# Substitutions in a minibinder against a Paenibacillus WYL domain-containing protein

The target was a WYL domain-containing protein from Paenibacillus.

Target sequence: MEAWMQKYKGSMVELIYSDGAERFTKRVVRILSVHGSYVLAYCTERRAVRSFALGGILAYQPLRGRGA

Starting binder: SLSFREVLGIIKKVLEKFDLNERMFNFLSKVVEIEDSELKDEEKRRRLISLFKEYLNSNKEELEEKGVDYEKVKEILRENSPELYELFEED

All structures and binding outcomes described here were computed rather than measured.

## Trial 1: M24R

M24R improved predicted binding over the starting design. On binder helix 2, Met24 had only grazed target Leu58 and Ala59, whereas Arg24 hydrogen-bonded to the Leu58 backbone. That bond apparently outweighed the loss of a salt bridge between binder Glu22 and target Arg64. This variant became the template, the design on which further substitutions were made.

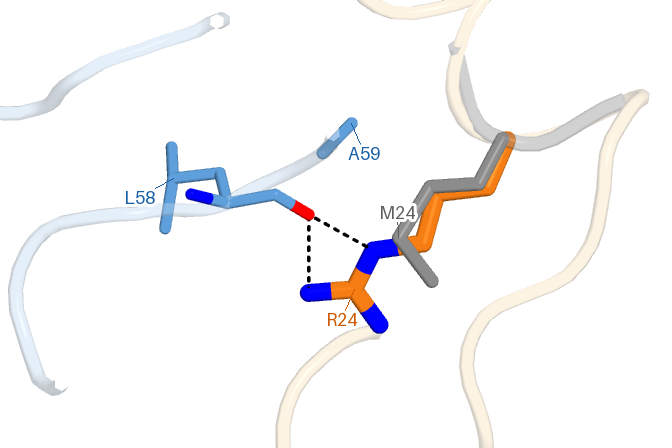
M24R beside target Leu58 and Ala59, with the old side chain in gray, the new one in orange and target residues in blue. Throughout, dashed lines are the polar contacts of just the one model drawn; the text goes by what most predictions agree on, which may be fewer bonds.

## Trial 2: L8I/R24L/V32Q

With L8I/R24L/V32Q, predicted binding was greatly reduced, and the template was kept. No reliable complex emerged. In the template, binder Leu8 lay against target Phe24, and binder Val32 against target Ile16, Phe24 and Thr25. Polar glutamine may have suited that largely nonpolar patch poorly, and leucine could not replace the hydrogen bond from binder Arg24, but the effects were not separated.

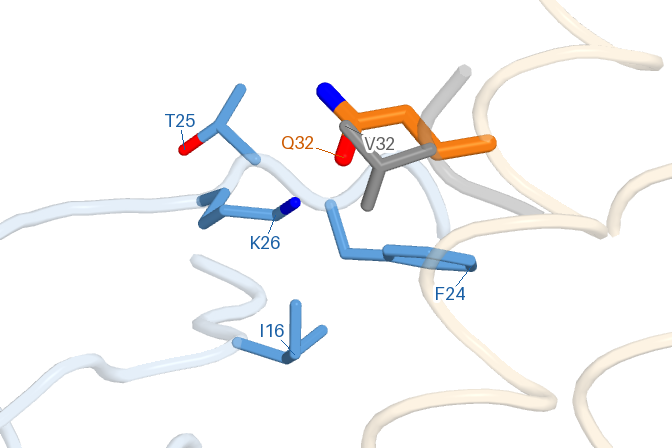
V32Q with target Ile16, Phe24, Thr25 and Lys26.

## Trial 3: L28I

L28I reduced predicted binding and was dropped. On helix 2, isoleucine kept leucine's contacts with target Ile16, Phe24 and Leu58 and added Ala59. However, binder Lys12 left target Phe24, binder Val32 left target Thr25, and binder Glu35 lost its salt bridge to target Arg23. Branching nearer the backbone may have shifted how the helices sat.

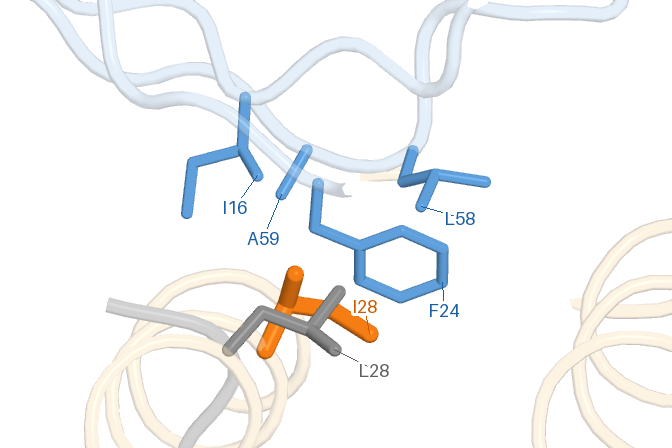
L28I with target Ile16, Phe24, Leu58 and Ala59.

## Trial 4: L8R/G9K/E61K

L8R/G9K/E61K improved predicted binding and became the template. On helix 1, Arg8 preserved leucine's contact with target Phe24 and added a hydrogen bond to the backbone of target Glu22. Binder Lys9 brushed that same acidic loop residue, while position 61 on helix 3 still made no lasting contact.

Binder Val31 also gained contact with target Phe24, although binder Glu35 lost its polar links to the loop. Arginine's nonpolar stem and charged tip plausibly suited this site, but the gain belonged to the combination.

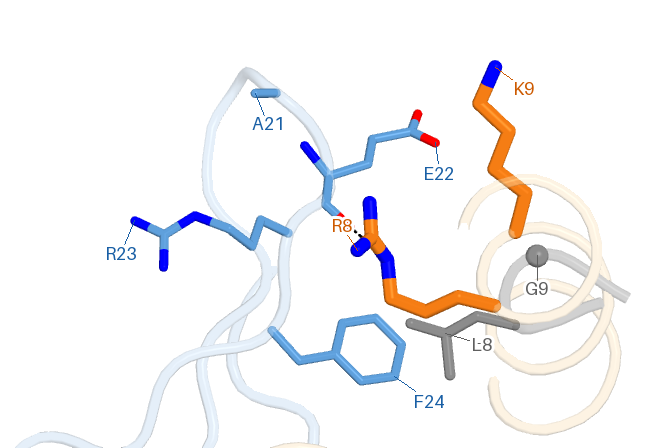
L8R and G9K with target Ala21, Glu22, Arg23 and Phe24.

## Trial 5: R8Y/L20I

After R8Y/L20I, predicted binding was sharply reduced, so neither was retained. Tyr8 still touched target Phe24 but lacked the bond to the target Glu22 backbone, which binder Arg5 took up. In the binder's loop, Ile20 lost leucine's contacts with target Met1, Leu58, Ala59 and Tyr60. Binder Lys12 and Leu28 also came away from target Phe24, suggesting a looser fit around that ring.

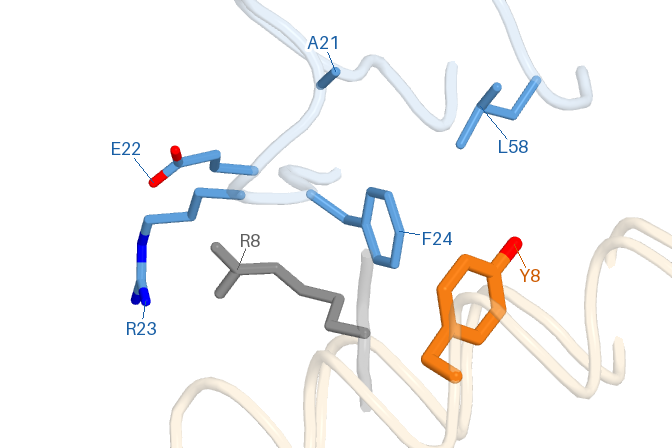
R8Y with target Ala21, Glu22, Arg23, Phe24 and Leu58.

## Trial 6: R5H/R8K/K12F

R5H/R8K/K12F left predicted binding essentially unchanged, and the template stayed. On helix 1, Lys8 reproduced arginine's contacts, and His5 also bonded to the target Glu22 backbone. Phe12 touched target Leu58 but lost lysine's contacts with target Ser18 and Phe24. Binder Glu35 and Asp36 gained polar contacts while binder Leu20 lost packing, so gains and losses may have cancelled.

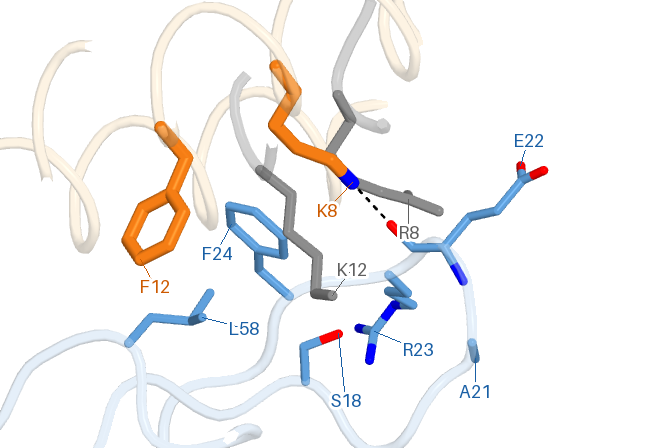
R8K and K12F with target Ser18, Ala21, Glu22, Arg23, Phe24 and Leu58.

## Trial 7: K12S/L20I/V31Y

With K12S/L20I/V31Y, predicted binding was about unchanged, and the set was not adopted. Binder positions 12 and 20 both lost steady contact, while Tyr31 lay against target Phe24 as valine had. A new salt bridge from binder Lys9 to target Glu22 may have compensated. Tolerance of L20I here pointed toward R8Y as the likelier problem in trial 5.

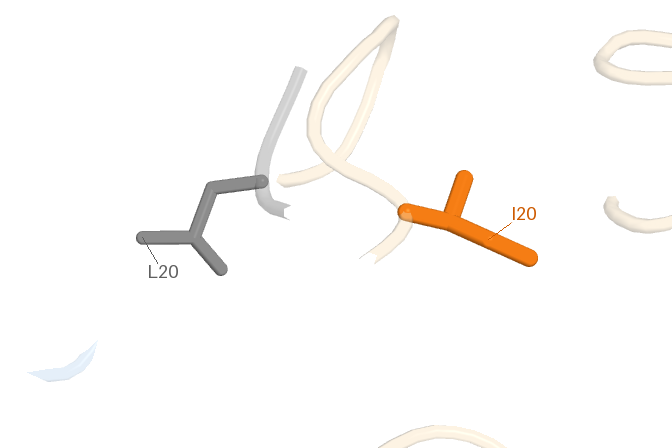
L20I, with the old binder laid onto the new pose and no target residue near enough to draw.

## Trial 8: E22V/V32I

E22V/V32I improved predicted binding, and both were carried forward. On helix 2, Ile32 kept valine's contacts with target Phe24 and Thr25 and also reached Ile16 and Lys26. Binder loop position 22 had no steady contact before or after. Binder Arg24 gained target Ala59, while binder Leu20 left target Leu58, Ala59 and Tyr60. Isoleucine's extra carbon probably covered the strand surface better, though V32I was not tested alone.

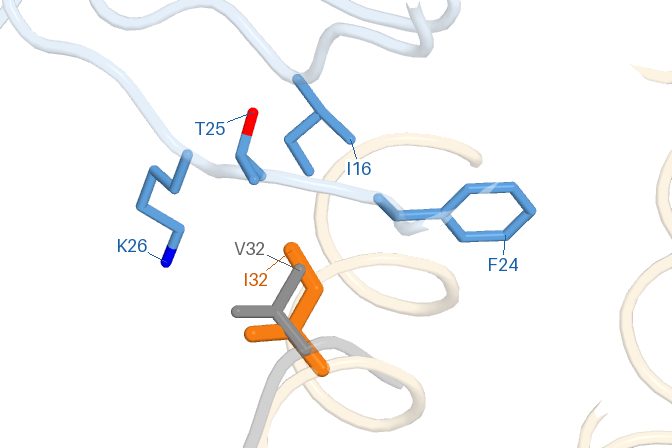
V32I with target Ile16, Phe24, Thr25 and Lys26.

## Trial 9: R8Y/F25Q

R8Y/F25Q greatly reduced predicted binding and was discarded. The binder could not be placed with confidence. In the template, Phe25 on helix 2 spread across target Glu14, Ile16, Lys26, Ala59, Tyr60 and Gln61. Glutamine probably could not replace that broad aromatic surface, though losing binder Arg8 may also have mattered.

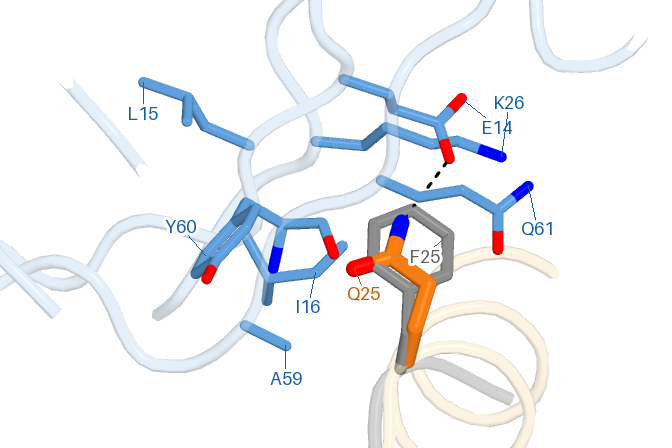
F25Q with target Glu14, Leu15, Ile16, Lys26, Ala59, Tyr60 and Gln61.

## Trial 10: R8L/E35Q/S50G

For R8L/E35Q/S50G, predicted binding was strongly reduced, and the template stood. Leu8 kept target Phe24 but lost the bond to the target Glu22 backbone. Gln35 traded a salt bridge with target Arg23 for a hydrogen bond to the target Phe24 backbone, and binder Arg24 lost its hold on target Leu58 and Ala59. Position 50 made no steady contact, but glycine might have destabilized helix 3.

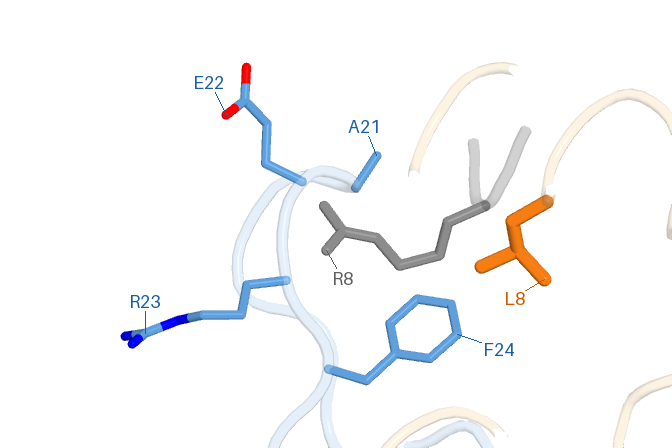
R8L with target Ala21, Glu22, Arg23 and Phe24.

## Trial 11: R8A/F25P/L28W

R8A/F25P/L28W reduced predicted binding severely and was rejected. With no dependable complex, the causes could only be inferred. Alanine lacked arginine's reach toward the target loop, proline removed the Phe25 ring and may have distorted binder helix 2, and tryptophan may have crowded target Ile16, Phe24 and Leu58.

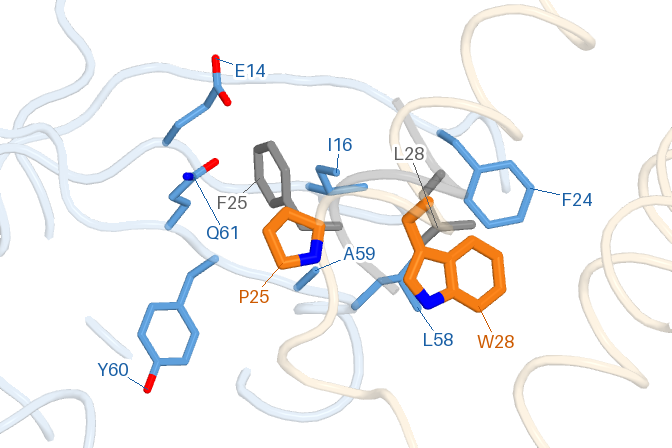
F25P and L28W with target Glu14, Ile16, Phe24, Leu58, Ala59, Tyr60 and Gln61.

## Trial 12: L28Y

With L28Y, predicted binding was reduced, so leucine stayed. Tyrosine still met target Ile16, Phe24 and Leu58, but binder Val31, a helical turn away, lost contact with target Phe24. Together with L28I, this suggested that the site favored leucine's particular shape.

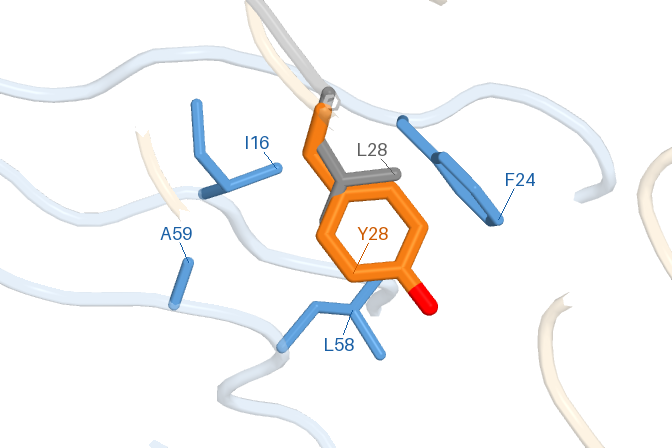
L28Y with target Ile16, Phe24, Leu58 and Ala59.

## Trial 13: F25I/I32L/E35S

F25I/I32L/E35S greatly reduced predicted binding and was set aside, having yielded no trustworthy pose. These helix 2 substitutions removed the Phe25 ring, reshaped the side chain covering target Ile16 and Phe24, and eliminated a charge paired with target Arg23. Any of them could have contributed.

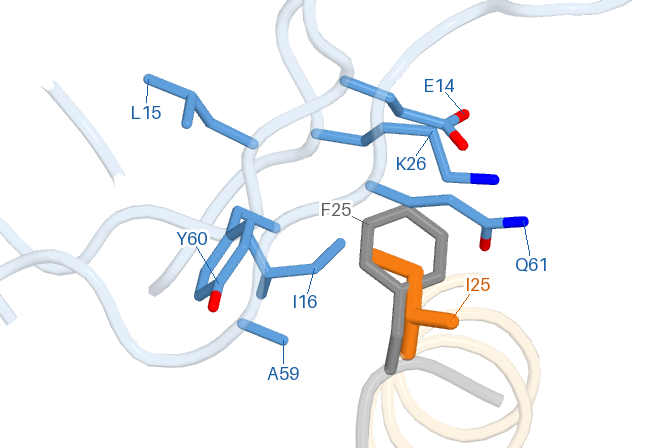
F25I with target Glu14, Leu15, Ile16, Lys26, Ala59, Tyr60 and Gln61.

## Trial 14: K9E/V31E

Under K9E/V31E, predicted binding was sharply reduced, and the template was retained. The variant's placement was uncertain. Binder Lys9 had formed a salt bridge with target Glu22, so reversing its charge probably introduced repulsion. Binder Val31 had rested on target Phe24, a ring unlikely to welcome a carboxylate.

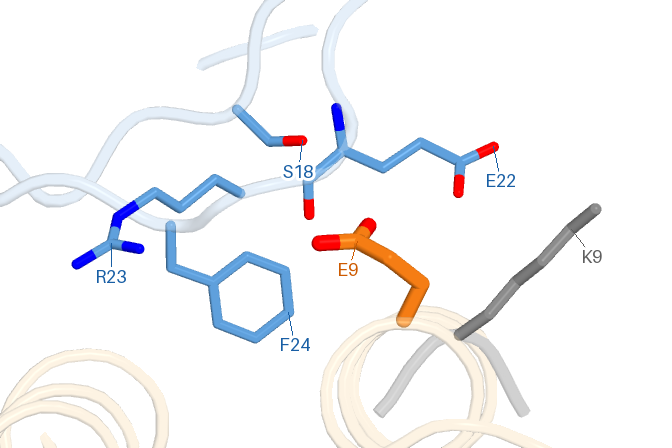
K9E, with the variant laid onto the template's pose, beside target Ser18, Glu22, Arg23 and Phe24.

## Trial 15: F25L/E35Y/D36E

F25L/E35Y/D36E left predicted binding much reduced and was not kept. No convincing bound arrangement was found. Binder Glu35 and Asp36 had both formed salt bridges with target Arg23; tyrosine removed the first charge, and glutamate moved the second outward. Leucine at binder position 25 remained hydrophobic but may have covered too little of the strands.

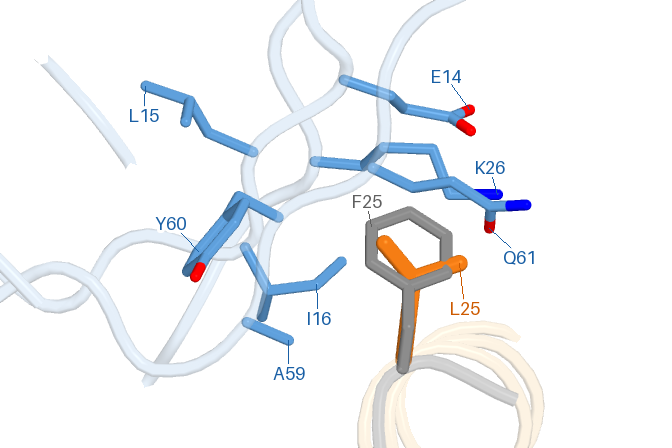
F25L with target Glu14, Leu15, Ile16, Lys26, Ala59, Tyr60 and Gln61.

## Trial 16: L63M

After L63M, predicted binding was effectively unchanged, and the template stayed. Neither side chain at this helix 3 position made steady contact with the target, consistent with a conservative exchange outside the interface.

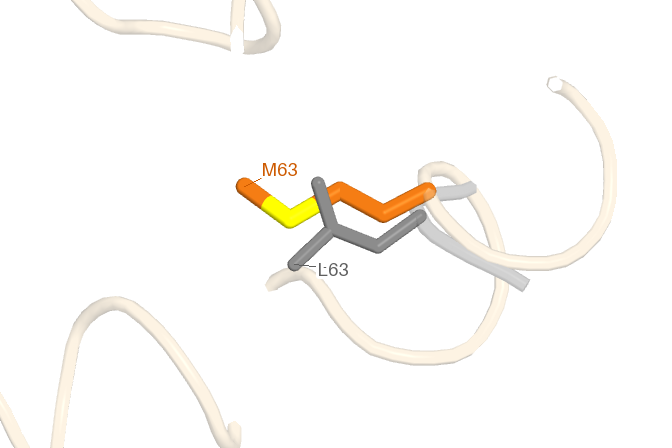
L63M, with no target residue near enough to draw.

## The final design

The best design came from trial 8 and carried L8R/G9K/E22V/M24R/V32I/E61K. Its predicted binding was greatly improved over the start, and its interface was modelled with confidence.

Final binder: SLSFREVRKIIKKVLEKFDLNVRRFNFLSKVIEIEDSELKDEEKRRRLISLFKEYLNSNKKELEEKGVDYEKVKEILRENSPELYELFEED

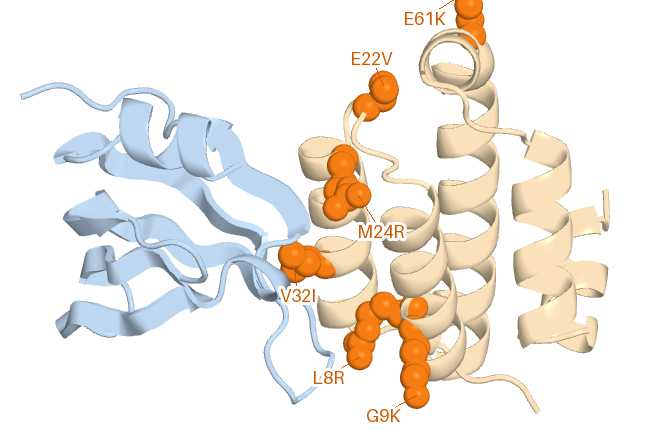
The whole final complex, with the target in pale blue, the binder in pale orange and side chains that differ from the start as orange spheres.

## What this target wanted from a binder

The predictions favored a hydrophobic face on binder helix 2, with Phe25 spanning the target strands and Leu28, Val31 and Ile32 covering the patch around target Ile16, Phe24 and Leu58. The evidence was cleanest for Leu28, which outperformed both isoleucine and tyrosine in single substitutions. Every variant lacking Phe25 fared far worse, although each carried other changes.

Around that core, the predictions favored long, positively charged binder side chains: arginine or perhaps lysine at 8 for the target Glu22 backbone, lysine at 9 for that glutamate's charge, and arginine at 24 for the target Leu58 backbone. Acidic binder residues at 35 and 36 complemented target Arg23. Binder positions 12, 20 and 63 appeared more tolerant.

The changes to avoid, judging mostly from combined substitutions, were replacing binder Phe25 or Leu28, putting an uncharged residue at 8 or 35, placing an acid at 9 or 31, and making position 32 polar.